Engineer: This site on a DUF5405 domain-containing protein mixes hydrophobic side chains with charged ones, mostly along helices. How does an antibody Fv cover the greasy parts without burying charges that have no partner?

The target sequence is: MKIDIGNYRIISDERQFIIQSIGYVTESKVTKKENIGKEKTKNLAYYTSFKNALKYLANKIVLDNDDIKIIMDKLNELERKIDNMEGKHYGRK

The starting Fv is: VH: EVQLVQSGAEVKKPGSSVKVSCKASGGIFILRPISWVRQAPGQGLEWMGGILPINGITNYAQKFQGRVTITADESTSTAYMELSSLRSEDTAVYYCARIYAEYSNLYIDSWGQGTLVTVSS VL: NFMLTQPHSVSESPGKTVTISCTRSSGSIGKNFIYWYQQRPGSAPTTVIYRNNERPSGVPDRFSGSIDSSSNSASLTISGLKTEDEADYYCQSSGNSITGLVFGGGTKLTVL

Here is the predicted structure of the unmutated complex.
Amino acid sequence: MKIDIGNYRIISDERQFIIQSIGYVTESKVTKKENIGKEKTKNLAYYTSFKNALKYLANKIVLDNDDIKIIMDKLNELERKIDNMEGKHYGRK
Amino acid sequence: EVQLVQSGAEVKKPGSSVKVSCKASGGIFILRPISWVRQAPGQGLEWMGGILPINGITNYAQKFQGRVTITADESTSTAYMELSSLRSEDTAVYYCARIYAEYSNLYIDSWGQGTLVTVSS
Amino acid sequence: NFMLTQPHSVSESPGKTVTISCTRSSGSIGKNFIYWYQQRPGSAPTTVIYRNNERPSGVPDRFSGSIDSSSNSASLTISGLKTEDEADYYCQSSGNSITGLVFGGGTKLTVL
């Protein structure tokens, strides 16, 4: 599965859930000009439980934003994406 | 389908405190704010405050600041509202409500059944 | 920091149409969505209109909502009035916090 919210992503395989940050290639001494703006990811955390992966992501959303209404829009988007997945088994209570 | 089940009615003396519980089932408890709304007899709905369970952020209406404490227990999927220094005008039905956000707008998508708190001298 | 003002009571005969107003004291009525709740005696409120004019599943199409920017108000309209519509009705908008709600004062609808 793959869920993107803001600058974060949850991906999974059969064994674990991985929280990633999503970034983009910026200009540097070693960056080819053609790669500037391409997506890159960084693994932040690993969980065997979807519930714990979800808590990590939701807490990052809260910590990253000062606007309460933006926080709520993102948490609602996250819940809706979870609801739209056929995998109710991912620890949704 | 989210359900909110509240604790039973209480009779309290002036000056005491009451703690009302609100157990949620269904949905994802930590992602949704819980608000508390009261209604005195013959009166309208009055927002008291609420909590976002994942991080414990609370907001209280100015009228209740200093008297109300709202908490959440993720392990039991239960929110609590405690109102202290009770007066006769605190006699009301107390509702918990689950908040839904969309396009930076908030509304209630589920109500608890209400808890009557009677403050009698 | 705004208030929503509703008439205290309205009444009308079965089969007729009633309109309940909800006026915002400051800022545009269109700044936030208006939601409407119905509350029968002894029961918790239920949603009859969300997003100004949308009906939840199970709410009859004789319930409708509208916005009027010239009067800075929202309206709940109930056509084909039935005795079962006798209830208190509240409008609601968003406050400044993730839990903050602003309610209108409520309107008692009597069906005579």

Analyst: It starts with aliphatic side chains against target Leu54, Met72 and Leu75, and polar contacts to target Asp73, Asn76 and Glu79. All structures and binding effects here are predictions, not experimental findings. H: and L: mark the binder's heavy and light chains, each numbered sequentially, and unprefixed residues belong to the target. Each trial is compared with the parent, the best design up to that point.

Engineer: What happens with H:Ala101 to Asp and H:Tyr103 to Val?

Analyst: Predicted binding is reduced. In the parent, H:Ala101 rests on Met72 and its backbone bonds to Asn76, while the H:Tyr103 backbone bonds to Asp73. The variant cannot be placed reliably. A new carboxylate near Asp73 may be repelled, but neither change is tested alone.

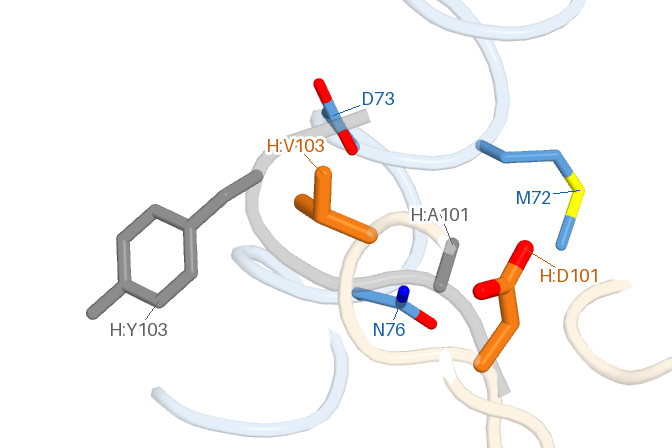
H:Ala101 to Asp and H:Tyr103 to Val, with old side chains gray, new ones orange, and target Met72, Asp73 and Asn76 blue. Dashes in these pictures mark polar contacts in a single prediction; the text follows the consensus of the predictions, so the two can differ.

Engineer: And H:Tyr103 to Asn with H:Ser104 to Asn?

Analyst: The pair ranks about level, so the parent stays. Both positions give up hydrogen bonds to Asp73: H:Asn103 only grazes it, and H:Asn104 lies against Lys69 instead. That packing may offset the loss.

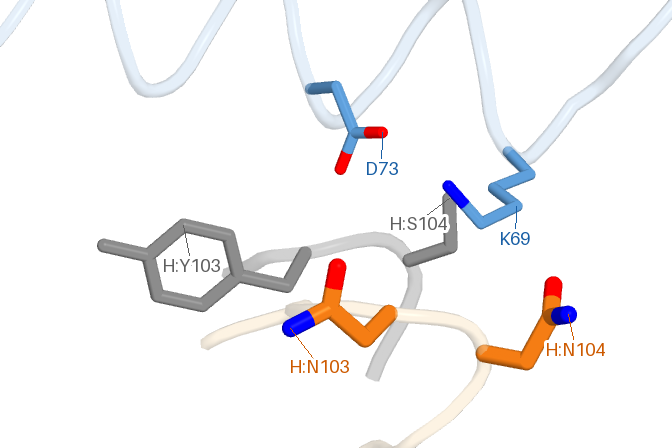
H:Tyr103 to Asn and H:Ser104 to Asn beside target Lys69 and Asp73.

Engineer: How does H:Ile28 to Lys fare?

Analyst: It is expected to hurt. The isoleucine in CDR-H1 sits against Leu54 and Ile82, and the lysine variant has no dependable pose. This hydrophobic patch probably offers little compensation for stripping water from a charge.

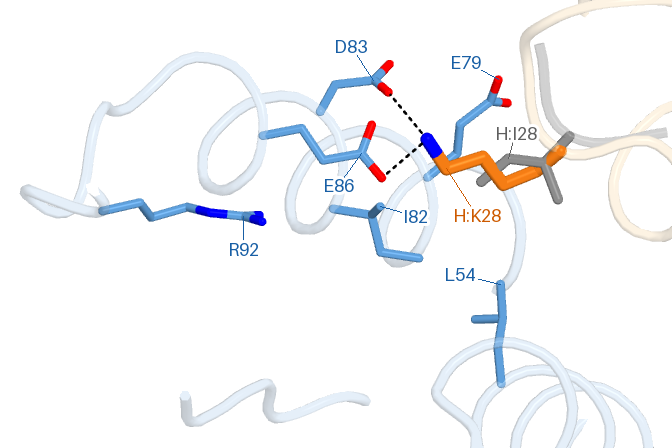
H:Ile28 to Lys with target Leu54, Glu79 and Ile82.

Engineer: What about H:Ile54 to Leu together with H:Tyr103 to Asn?

Analyst: Predicted binding is essentially unchanged, and neither is kept. The leucine retains Ala58 but loses Lys55, while H:Asn103 again only brushes Asp73. Framework residue H:Glu74 stops packing against Lys55 and gains a salt bridge to Lys51, so the exchanges may cancel.

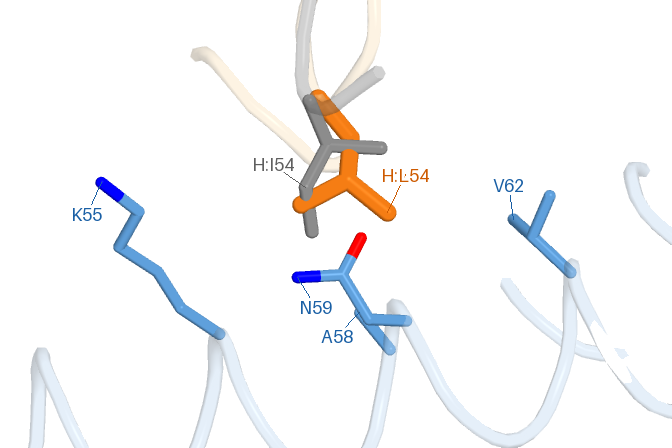
H:Ile54 to Leu near target Lys55, Ala58, Asn59 and Val62.

Engineer: What does H:Leu31 to His do?

Analyst: It comes out behind in the prediction. The leucine lies against Leu78 and Glu79, and with histidine the complex is too uncertain to read. A flat, polar ring is plausibly a poor substitute for aliphatic packing here.

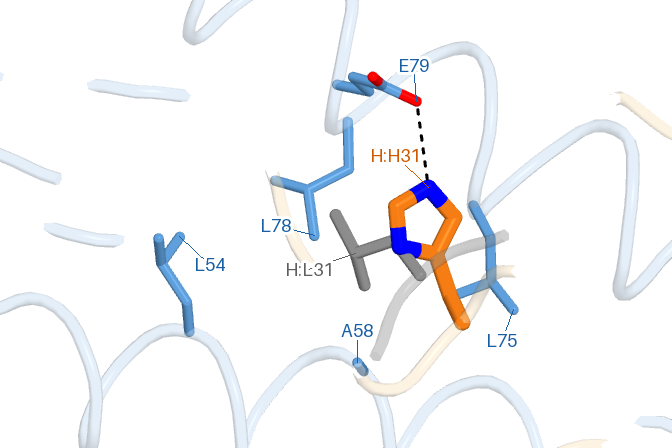
H:Leu31 to His among target Leu54, Leu75, Leu78 and Glu79.

Engineer: And H:Ile28 to Glu with H:Arg32 to Lys?

Analyst: That variant ranks lower. The parent has H:Ile28 on Leu54 and Ile82 and a salt bridge from H:Arg32 to Glu79, but no trustworthy geometry emerges after the changes. Another charge on the hydrophobic patch would fit the H:Lys28 result, although losing the arginine could also matter.

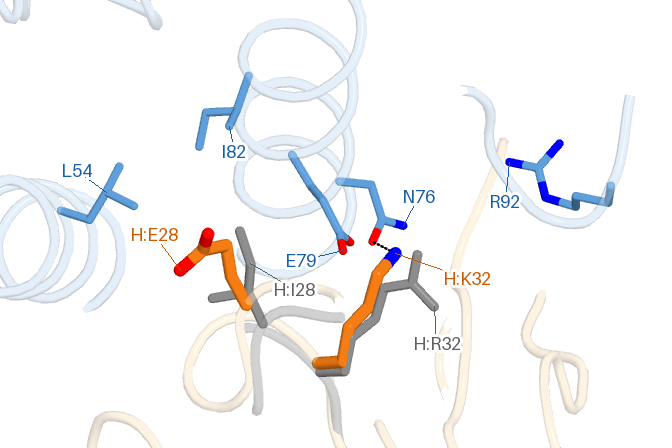
H:Ile28 to Glu and H:Arg32 to Lys with target Leu54, Glu79 and Ile82.

Engineer: How about H:Ala101 to Ser and H:Leu106 to Phe?

Analyst: Predicted binding is improved, and both enter the parent. The serine keeps alanine's contacts with Met72 and Asn76 and adds a hydrogen bond to Asp73. The leucine has no consistent target contact, whereas phenylalanine reaches Lys69 and Met72. A small hydroxyl suits a carboxylate, and an aromatic ring suits methionine and lysine's hydrocarbon stem, so either or both may contribute.

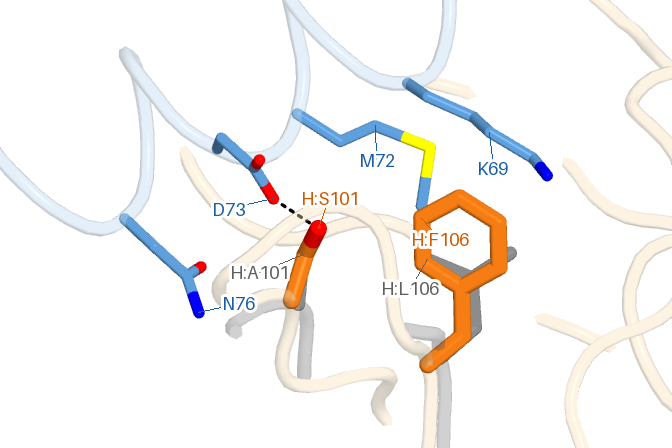
H:Ala101 to Ser and H:Leu106 to Phe with target Lys69, Met72, Asp73 and Asn76.

Engineer: What follows from H:Tyr107 to Glu?

Analyst: It comes out ahead in the prediction and is carried forward. The tyrosine makes no lasting contact, but glutamate forms a salt bridge with Arg92 in the target's C-terminal loop. That charge pairing is the likely reason. Elsewhere, H:Ile28 gains contact with Glu79 and H:Ile54 loses Lys55.

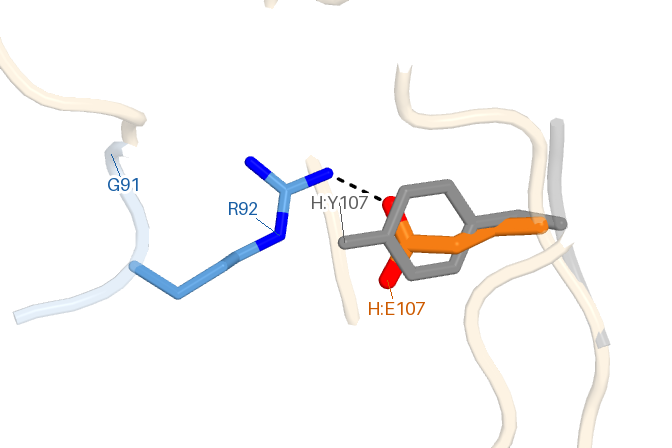
H:Tyr107 to Glu beside target Gly91 and Arg92.

Engineer: And H:Leu52 to Val with H:Ser104 to His?

Analyst: They underperform badly in silico. The shorter valine touches Met72 instead of Leu75. Histidine keeps the contact that serine now makes with Lys69 but loses the side-chain and backbone hydrogen bonds to Asp73. Although H:Ile57 picks up Ile68, H:Leu31 leaves Leu54 and H:Ile28 stops packing against Glu79. Lost packing, lost bonding or both could be responsible.

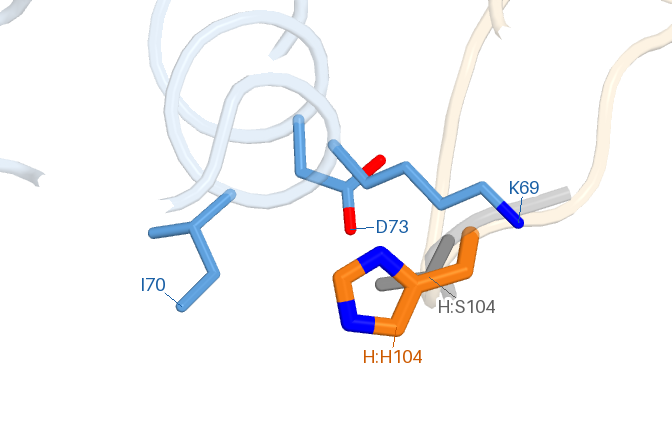
H:Ser104 to His near target Lys69, Ile70 and Asp73.

Engineer: What about H:Pro33 to Ala and H:Tyr100 to Phe?

Analyst: This pair ranks far higher and becomes the parent. Alanine touches Met72 just as proline does. Without its hydroxyl, the ring at H:100 stays on Asn76 and trades Arg92 for Arg80, while H:Ile28 loses its contacts with Glu79. These shifts do not explain so large a gain, and neither change can be credited alone.

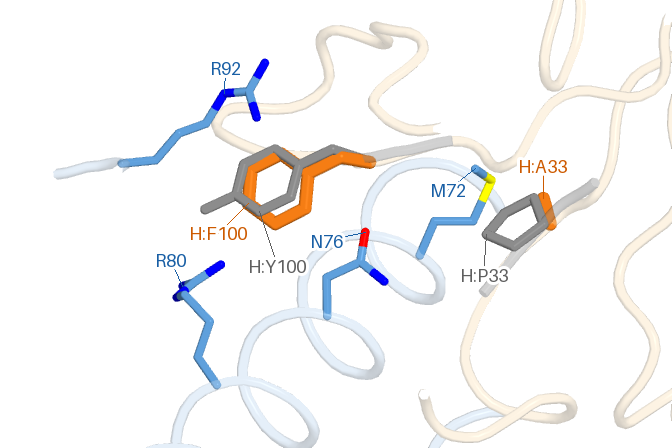
H:Pro33 to Ala and H:Tyr100 to Phe with target Met72, Asn76, Arg80 and Arg92.

Engineer: How does H:Ile30 to Glu turn out?

Analyst: Predicted binding is reduced. Packing against Lys55 gives way to a salt bridge with Lys51, and H:Leu31 loses Leu54. The ion pair, which must compete with water, apparently fails to repay the lost nonpolar contact.

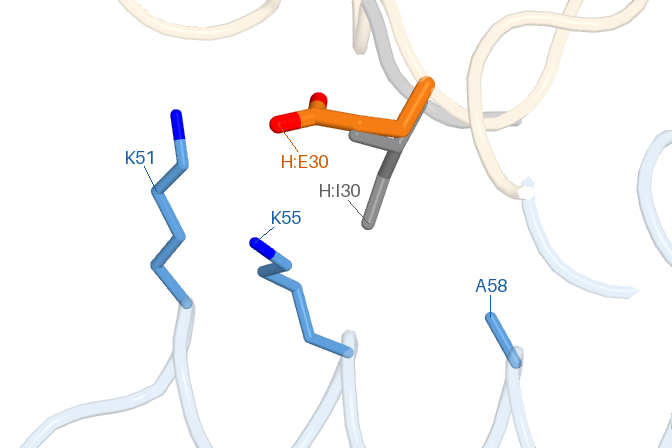
H:Ile30 to Glu near target Lys51, Lys55 and Ala58.

Engineer: And H:Ser101 to Ile?

Analyst: It is expected to hurt a great deal. Isoleucine touches Lys69, Met72 and Asp73 and keeps the backbone bond to Asn76, but cannot replace serine's hydrogen bond to Asp73. H:Glu102 also loses its backbone bond to Asp73, though it gains a salt bridge with Arg80, and H:Leu31 leaves Leu54. Nonpolar bulk probably crowds the carboxylate while depriving it of partners.

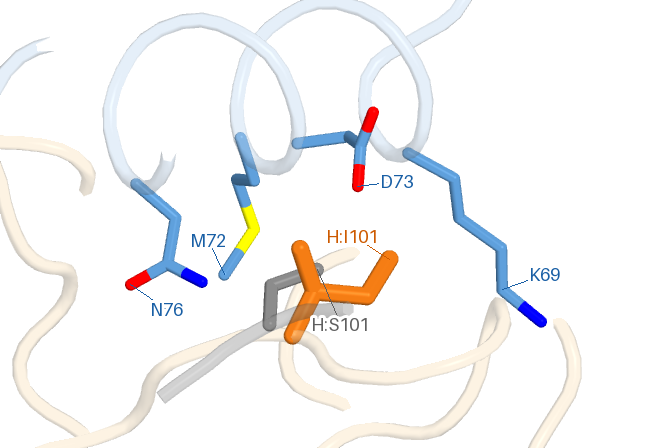
H:Ser101 to Ile among target Lys69, Met72, Asp73 and Asn76.

Engineer: What comes of H:Ile54 to Tyr with L:Ser57 to Leu?

Analyst: The variant falls far behind in the prediction. Tyrosine keeps isoleucine's contacts with Ala58 and Asn59, reaches Val62 and hydrogen-bonds to Asn59. The light-chain position holds Gly91 as before. Despite added backbone bonds elsewhere, H:Asn55 loses Val62 and H:Leu31 loses Leu54. The large ring may displace its neighbours, but the contacts leave the cause unsettled.

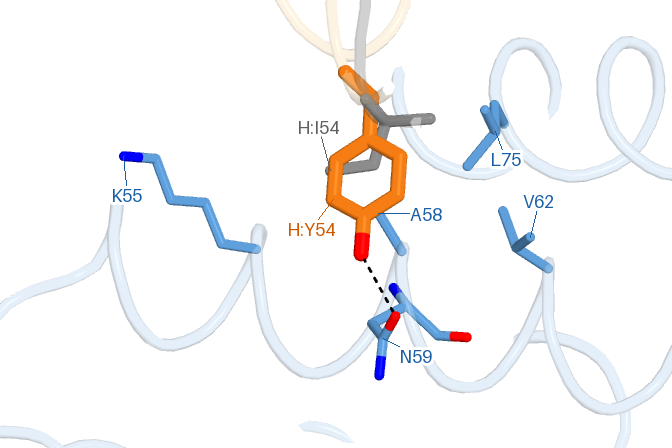
H:Ile54 to Tyr with target Ala58, Asn59 and Val62.

Engineer: How about H:Leu31 to Ile and H:Phe106 to Pro?

Analyst: Predicted binding is sharply reduced. In this parent, H:Leu31 nestles among Leu54, Leu75, Leu78 and Glu79, and H:Phe106 covers Lys69 and Met72. The variant finds no convincing placement. Branching nearer the backbone could spoil the first fit, while proline removes the aromatic surface and may distort CDR-H3.

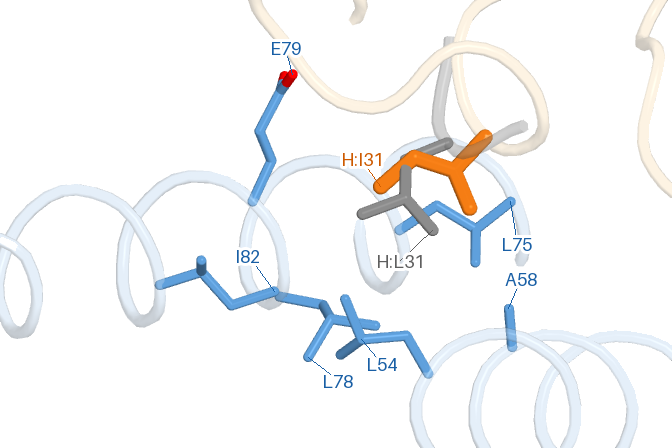
H:Leu31 to Ile among target Leu54, Leu75, Leu78 and Glu79.

Engineer: What does H:Ile30 to Leu do?

Analyst: It ties with the parent in the prediction and is not adopted. Leucine lies against Lys55 as isoleucine does, suggesting that either aliphatic shape serves. A new salt bridge from H:Glu102 to Arg80 brings no evident advantage.

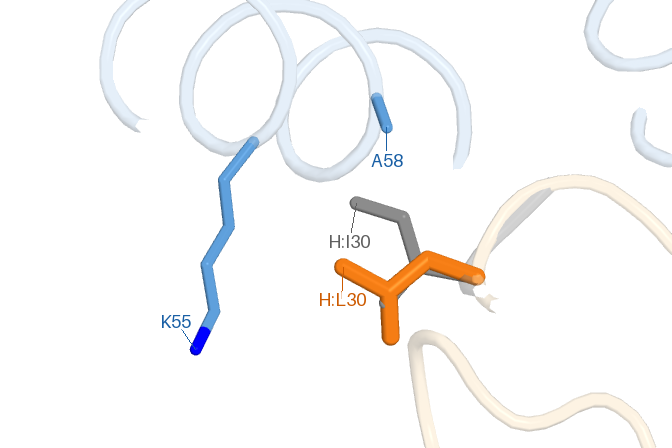
H:Ile30 to Leu beside target Lys55 and Ala58.

Engineer: And L:Thr99 to Ile?

Analyst: Predicted binding is about the same, so threonine stays. It rests against Met72, which isoleucine hardly reaches, while L:Pro56 gains contact with Arg92 in the variant. This CDR-L3 contact appears to tolerate some loosening.

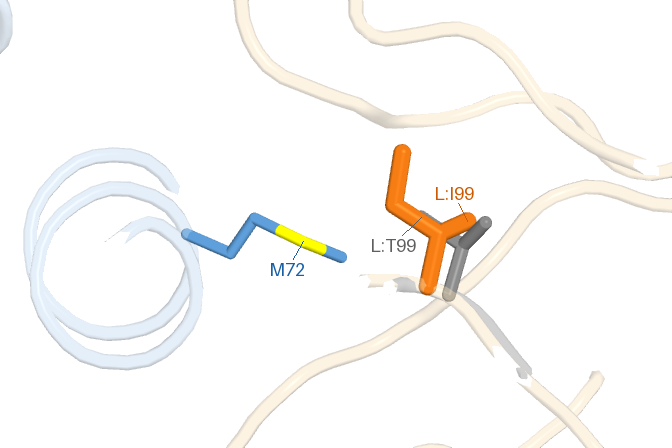
L:Thr99 to Ile next to target Met72.

Engineer: What happens with H:Ile99 to Leu and H:Ser101 to Met?

Analyst: Together they rank far lower. Position H:99 loses its hold on Met72. Methionine touches Met72 and Asp73 but lacks serine's bonds to Asp73 and Asn76, and the backbones of H:Glu102 and H:Ser104 also let go of Asp73. New contacts with Glu79 and Arg80 do not rescue it. As with H:Ile101, bulk seems to disrupt the polar network, though H:Leu99 may share the blame.

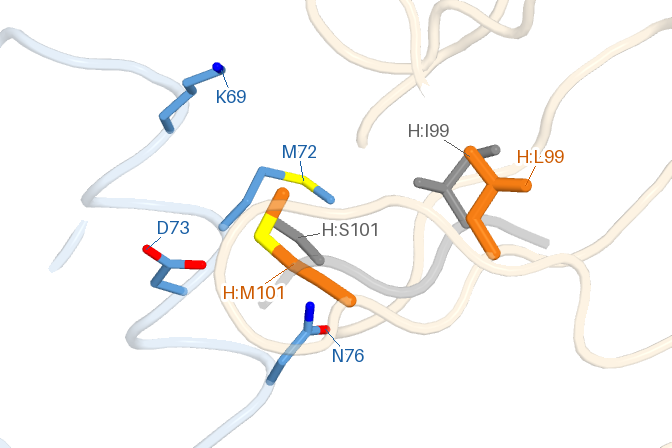
H:Ile99 to Leu and H:Ser101 to Met with target Lys69, Met72, Asp73 and Asn76.

Engineer: How about H:Arg32 to Tyr with L:Ser28 to Asn?

Analyst: They perform about equally with the parent in silico and are not kept. Tyrosine replaces the salt bridge to Glu79 with a hydrogen bond and also touches Asn76, while H:Ile28 gains packing on Glu79. Neither residue at L:28 steadily engages the target. A neutral donor thus seems able to stand in for this arginine.

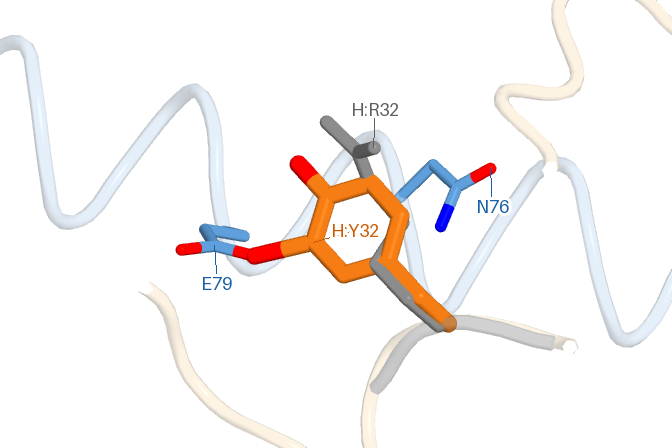
H:Arg32 to Tyr beside target Asn76 and Glu79.

Engineer: Which design is best overall?

Analyst: The one carrying H:Pro33 to Ala, H:Tyr100 to Phe, H:Ala101 to Ser, H:Leu106 to Phe and H:Tyr107 to Glu, with the light chain unaltered. It ranks far above the start in predicted binding, with moderate confidence in the modelled interface.

Its sequence is: VH: EVQLVQSGAEVKKPGSSVKVSCKASGGIFILRAISWVRQAPGQGLEWMGGILPINGITNYAQKFQGRVTITADESTSTAYMELSSLRSEDTAVYYCARIFSEYSNFEIDSWGQGTLVTVSS VL: NFMLTQPHSVSESPGKTVTISCTRSSGSIGKNFIYWYQQRPGSAPTTVIYRNNERPSGVPDRFSGSIDSSSNSASLTISGLKTEDEADYYCQSSGNSITGLVFGGGTKLTVL

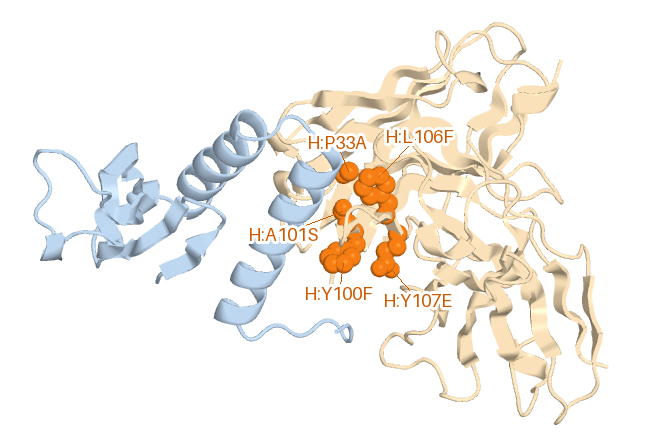
The whole final complex, with the target pale blue, the binder pale orange and side chains that differ from the start as orange spheres.

Engineer: So what does this target want from a binder?

Analyst: The predictions favor aliphatic side chains on its hydrophobic helical surface: H:Ile28 on Leu54 and Ile82, H:Leu31 among the target leucines, and H:Leu52 on Leu75. Isoleucine or leucine appears to serve at H:30 and H:54.

In CDR-H3, they favor small hydrogen-bond donors toward Asp73, as in H:Ser101 and H:Ser104, an aromatic H:Phe106 over Lys69 and Met72, and an acid at H:107 facing Arg92. H:Ser101 and H:Phe106 earn their gain as a pair, as do H:Ala33 and H:Phe100. Glu79 seems to accept a charged or neutral donor at H:32.

They argue against charge at H:28, an acid at H:30, histidine at H:31 and nonpolar bulk at H:101. Paired trials also cast doubt on aspartate at H:101, histidine at H:104 and tyrosine at H:54. A new contact looks most promising where the old side chain contributes little, and much less so when it costs existing packing or the hydrogen bonds around Asp73.